Engineer: How does a nanobody grip a patch of β-strands where greasy and aromatic side chains sit among polar and charged ones? It has to cover the first kind without leaving the second short of partners. Our target is a ParB/Sulfiredoxin domain-containing protein from Alphaproteobacteria.

Target sequence: MQTLKIKRYRVPVIGLQKHVDPLKGRLWGCDAITEAEIRTAVAARQFETEAWDSASANLQGPSGRDFHIRRVAHFVESGLPNDKHSIQLDLQRQPDGSEIGVMNGNHRIAAAIVRGDAHVEALLYVWDRVDISRLLPGAVET

Starting nanobody: QVQLQESGGGLVQPGGSLRLSCAASGTIDSLSALGWYRQAPGKERELVASILPNGRLHYAESVEGRFTISRDNVKNTLYLQMNSLKPEDTAMYYCRDMLEESWGQGTQVTVSS

Analyst: Every structure and binding outcome here is predicted, and none is measured. Numbering runs sequentially along each chain, without an antibody scheme.

Engineer: Each round builds on the best design so far. In the binder's CDR2, Pro53 rests against target Met103. Is Pro53→Ile likely to strengthen binding?

Analyst: No, it probably weakens it greatly. No reliable bound arrangement emerges, so proline stays. Isoleucine is also nonpolar, which suggests that the ring's shape or its restraint on the backbone matters.

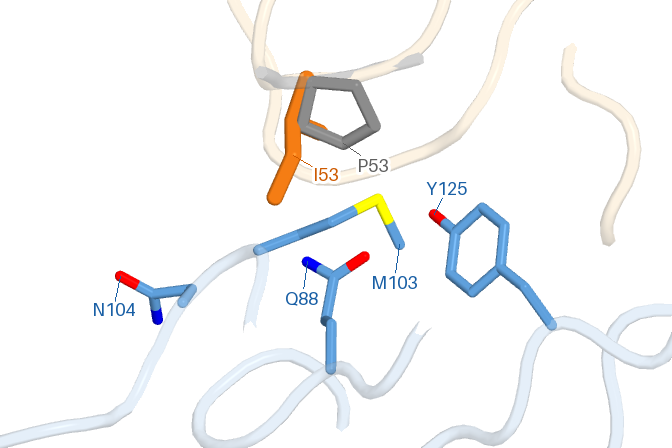
Pro53→Ile laid onto the earlier pose, with the old side chain gray, the new one orange, and target Gln88, Met103, Asn104 and Tyr125 blue. Each close-up shows one of several predicted models, with close polar atoms joined by dashes; the discussion ignores those that don't recur across predictions.

Engineer: Binder Ser50 in CDR2 grazes target Trp127. In CDR3, Leu99 contacts target Ile6, His85 and Leu123, while Glu101 has no steady partner. Would Ser50→Ala, Leu99→Ile and Glu101→Gly together count as affinity maturation?

Analyst: Yes, predicted affinity improves, and all three carry forward. Ile99 keeps Ile6 and Leu123, while Ala50 and Gly101 make no lasting contact. Binder Met98 gains target Ile6, though binder His58 loses its hydrogen bond to target Gln92, and binder Glu100 its salt bridge to target Lys84. Better nonpolar fit may outweigh those losses, but no single mutation can take the credit.

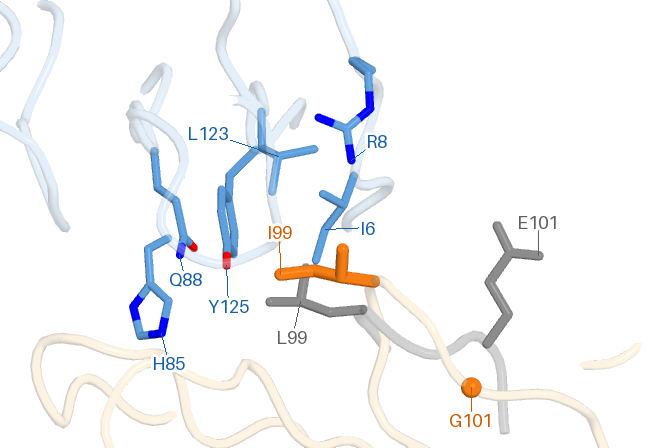
Leu99→Ile and Glu101→Gly, with target Ile6, His85 and Leu123.

Engineer: Binder Ala33 in CDR1 lies against target Tyr125. Does Ala33→Gly give the target a stronger partner?

Analyst: No, a much weaker one is predicted, with no dependable pose, so alanine remains. Its methyl group probably fits snugly against the ring, and glycine removes it while loosening the backbone.

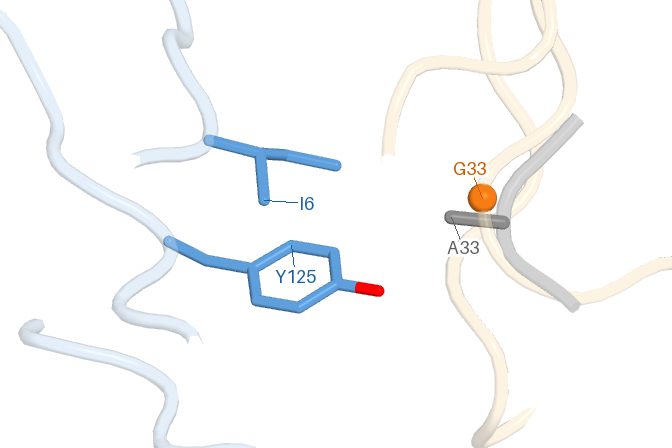
Ala33→Gly, with target Ile6 and Tyr125.

Engineer: Binder Pro53 now touches both Met103 and Tyr125 on the target. With Pro53→Glu, should we expect improvement?

Analyst: No, expect a steep decline. The binder cannot be placed with confidence, and proline is kept. Glutamate gives up the ring and may also bring charge into a largely nonpolar contact.

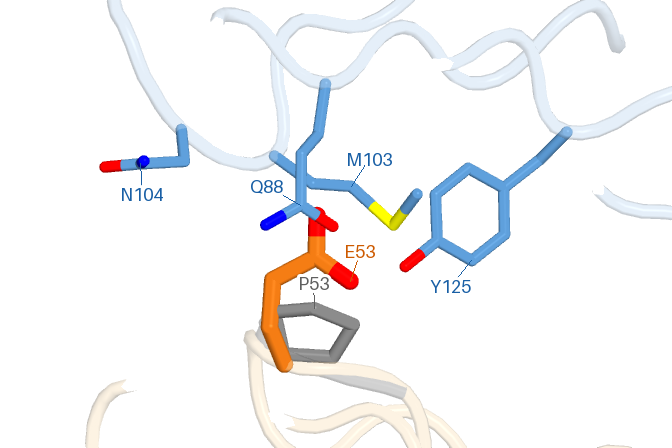
Pro53→Glu laid onto the earlier pose, with target Met103 and Tyr125.

Engineer: In CDR1, binder Leu31 makes a backbone hydrogen bond to target Gln88 and touches Asn104. Binder Asn54 in CDR2 meets target Met103, and binder Ile99 meets Ile6 and Leu123. What is the net effect of Leu31→Ile, Asn54→Pro and Ile99→Gln?

Analyst: A large predicted loss in binding, with no credible pose, so the set is dropped. Glutamine may suit those greasy partners poorly, or a second proline may distort CDR2, but the effects cannot be separated.

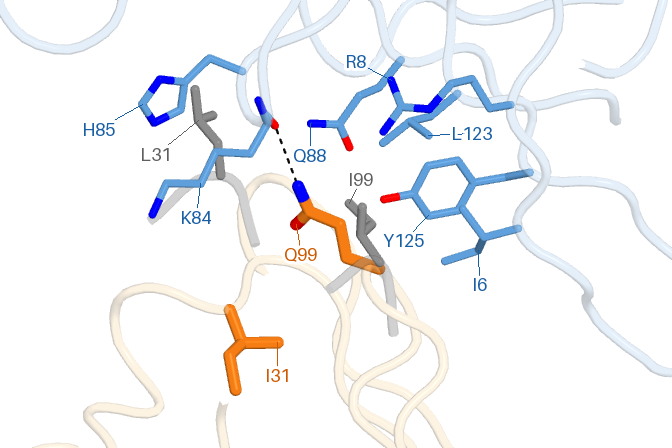
Ile99→Gln and Leu31→Ile, with target Ile6, His85, Gln88 and Leu123.

Engineer: Back at binder Pro53, against target Met103 and Tyr125, is the uncharged Pro53→Gln likely to strengthen binding?

Analyst: No, it probably weakens it severely, again leaving the pose uncertain. Proline stays. Charge alone is therefore unlikely to explain the glutamate result, and losing the ring is the common thread.

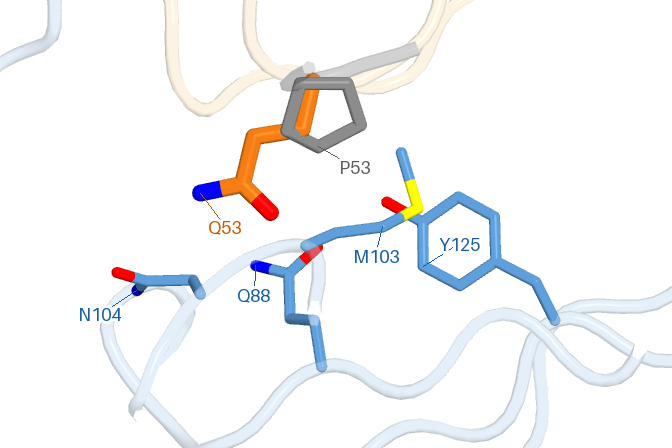
Pro53→Gln, with target Gln88, Met103, Asn104 and Tyr125.

Engineer: Binder Leu31 touches target Asn104 and bonds through its backbone to Gln88. Would Leu31→Pro mature affinity?

Analyst: No, it erodes predicted affinity, so leucine is retained. Pro31 still touches Asn104, but the Gln88 bond disappears, and binder Ile99 loses target Ile6. Proline lacks an amide hydrogen and restricts backbone angles, either of which could cost that bond.

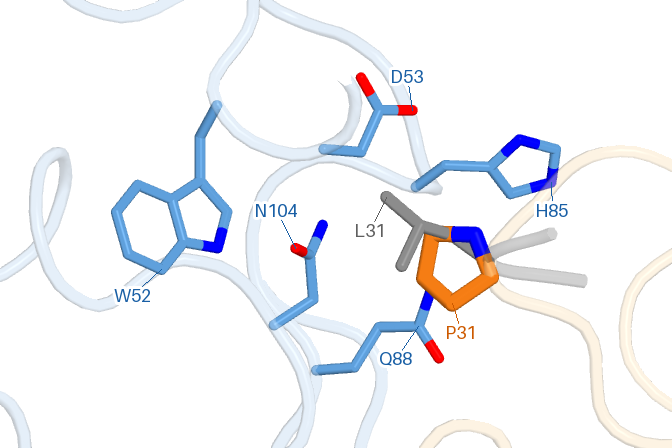
Leu31→Pro, with target His85, Gln88 and Asn104.

Engineer: Binder Ala33 contacts target Tyr125, binder Asn54 contacts Met103, and binder Arg56 in CDR2 forms a salt bridge with target Asp90 while touching Gln92. Do Ala33→Trp, Asn54→Gly and Arg56→Leu make a stronger partner?

Analyst: No, a far weaker one in the prediction, with no convincing complex, and none is kept. Tryptophan may crowd Tyr125, glycine may slacken the loop, and leucine cannot form the salt bridge. Any of these could contribute.

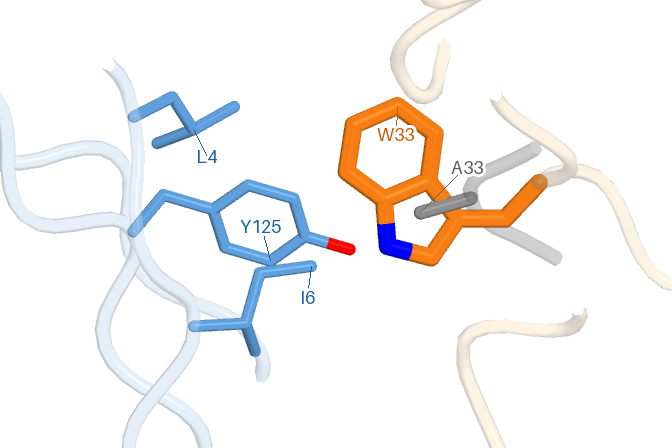
Ala33→Trp laid onto the earlier pose, with target Leu4, Ile6 and Tyr125.

Engineer: Binder Asp29 in CDR1 has a salt bridge to target Lys84. Binder Asn54 still meets Met103, and binder Ile99 meets Ile6 and Leu123. Should we expect improvement from Asp29→Trp, Asn54→Glu and Ile99→Leu?

Analyst: No, expect a sharp decline. The placement becomes unreliable, and the set is discarded. The starting design accommodates Leu99, so suspicion falls more on replacing Asp29 or putting charge beside Met103, though neither is isolated.

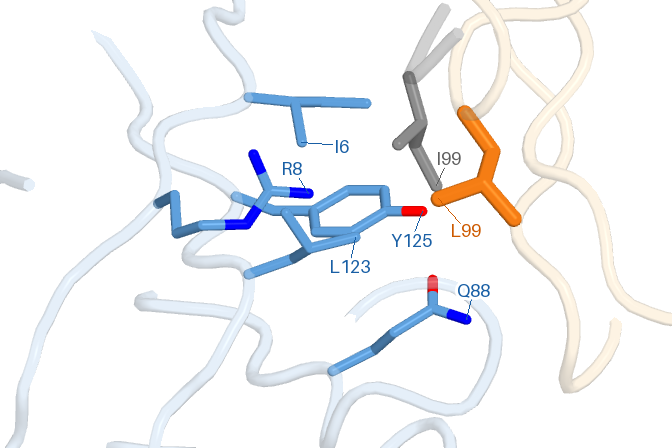
Ile99→Leu, with target Ile6, Leu123 and Tyr125.

Engineer: Take binder Ala33 alone, still against target Tyr125. What is the net effect of Ala33→Tyr?

Analyst: A heavy loss in predicted binding, with no trustworthy pose, so alanine stays. Since both shrinking and enlarging it fare badly, the space beside Tyr125 seems to suit about a methyl group.

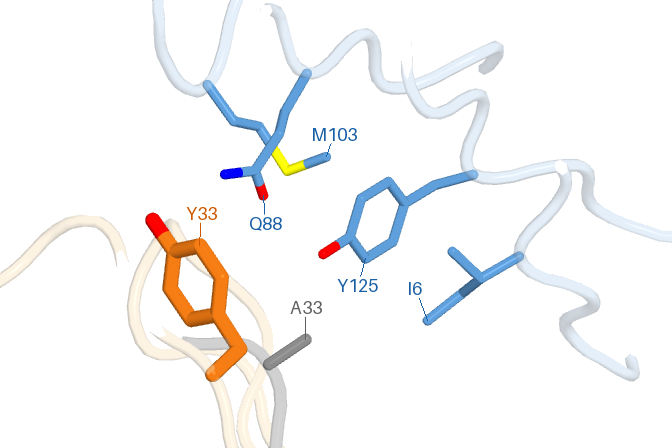
Ala33→Tyr, with target Ile6, Gln88, Met103 and Tyr125.

Engineer: Binder Leu52 in CDR2 nestles among target Met103, Tyr125 and Trp127. Is Leu52→Met likely to strengthen binding?

Analyst: No, it is probably neutral, and the best design so far keeps leucine. Methionine holds the same partners and also reaches target Leu4. The cost of ordering its more flexible chain may offset that extra contact.

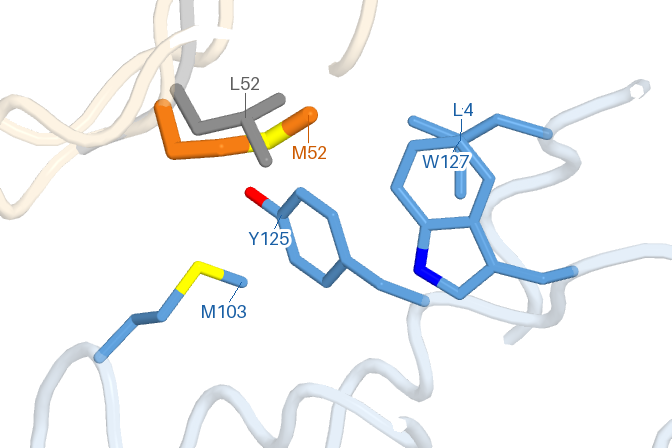
Leu52→Met, with target Leu4, Met103, Tyr125 and Trp127.

Engineer: In that same cluster of target Met103, Tyr125 and Trp127, would the binder mutation Leu52→Gln mature affinity?

Analyst: No, computed affinity erodes badly and no clear pose survives, so leucine remains. Glutamine is close to methionine in size, which points to polarity: its amide would probably shed water without finding replacement hydrogen bonds.

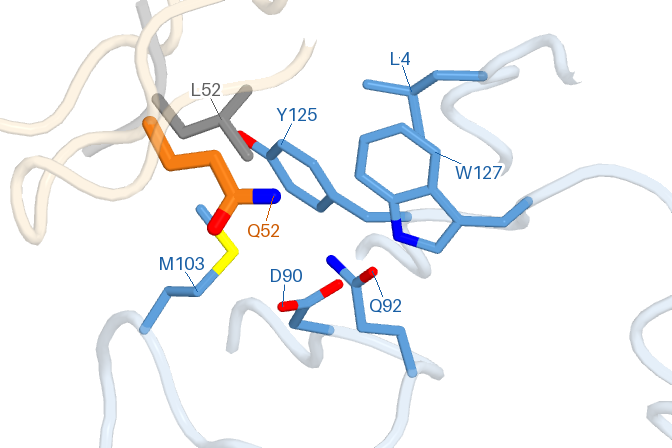
Leu52→Gln, with target Leu4, Met103, Tyr125 and Trp127.

Engineer: Binder Ser30 in CDR1 hydrogen-bonds to target Asp53. Does Ser30→Gly give the target a stronger partner?

Analyst: Yes, a stronger one is predicted, and it becomes the best design so far. Gly30 has no persistent target contact, so the contacts do not explain the gain. Glycine might let the loop adopt a less strained shape.

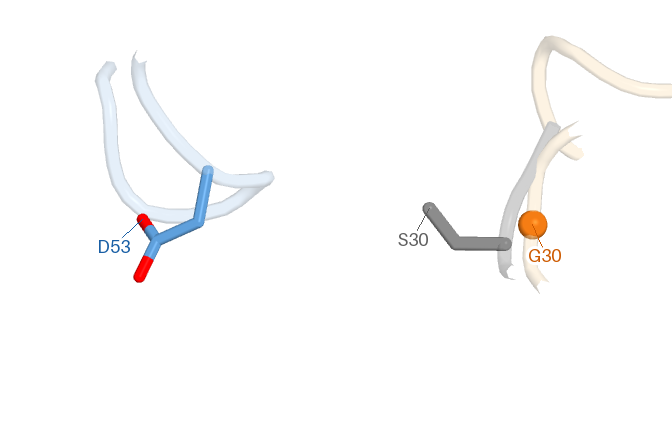
Ser30→Gly, with target Asp53.

Engineer: In this design, binder Asn54 only brushes target Met103. If we introduce Asn54→Ala, should we expect improvement?

Analyst: Yes, a large improvement is expected, and the mutation carries forward. Ala54 now sits against Met103. A small nonpolar group probably suits methionine better than an amide does. The earlier replacements here all come with other mutations, so they say little about this position alone.

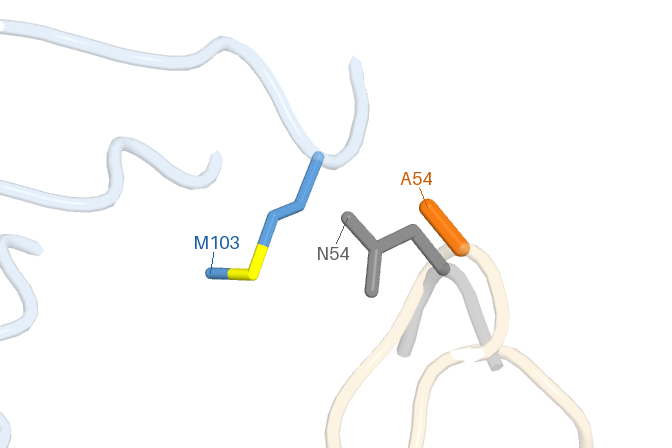
Asn54→Ala, with target Met103.

Engineer: Next to that alanine, binder Pro53 still contacts target Met103 and Tyr125. What is the net effect of Pro53→Leu?

Analyst: A large net loss in modelled binding, without a well-defined pose, so proline is kept. Nonpolar, polar and charged replacements all fare badly, suggesting that its compact ring both fits the surface and shapes the loop.

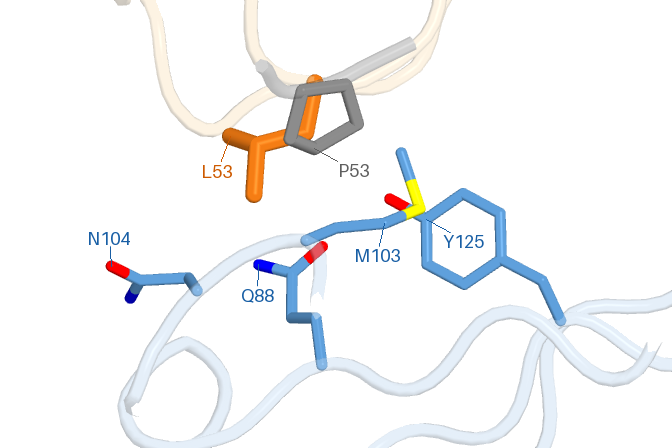
Pro53→Leu, with target Gln88, Met103, Asn104 and Tyr125.

Engineer: Which design comes out best overall?

Analyst: The one carrying Ser30→Gly, Ser50→Ala, Asn54→Ala, Leu99→Ile and Glu101→Gly. It is predicted to bind far better than the start, and its interface is modelled with confidence.

Final nanobody: QVQLQESGGGLVQPGGSLRLSCAASGTIDGLSALGWYRQAPGKERELVAAILPAGRLHYAESVEGRFTISRDNVKNTLYLQMNSLKPEDTAMYYCRDMIEGSWGQGTQVTVSS

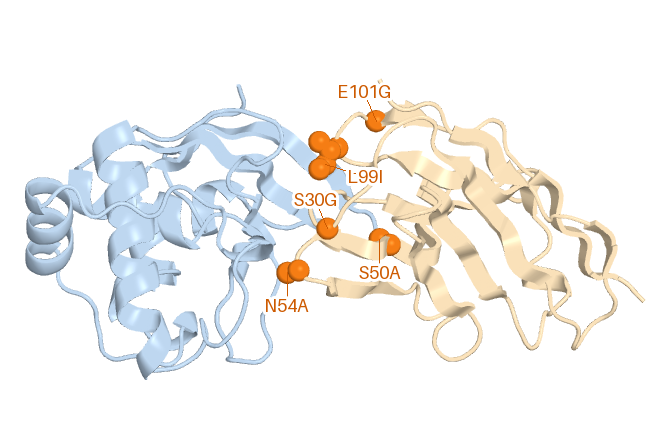
The whole final complex, with the target pale blue, the binder pale orange, and side chains that differ from the start as orange spheres.

Engineer: So what does this target want from a binder?

Analyst: The predictions favor a closely fitted nonpolar core over target Met103, Tyr125 and Trp127. On the binder, that means alanine at 33, leucine or methionine at 52, proline at 53 and alanine at 54. Binder Met98 and Ile99 extend that cover to target Leu4, Ile6 and Leu123.

Around the core, the favored design keeps binder Leu31's backbone bond to target Gln88, and binder Arg56's salt bridge to target Asp90 and hydrogen bond to Gln94, although the arginine is never changed alone. At binder position 30, glycine is preferred even at the cost of a hydrogen bond.

On the binder, the predictions argue against replacing Pro53, removing Ala33's methyl or swapping it for an aromatic group, making position 52 polar, and putting proline at 31.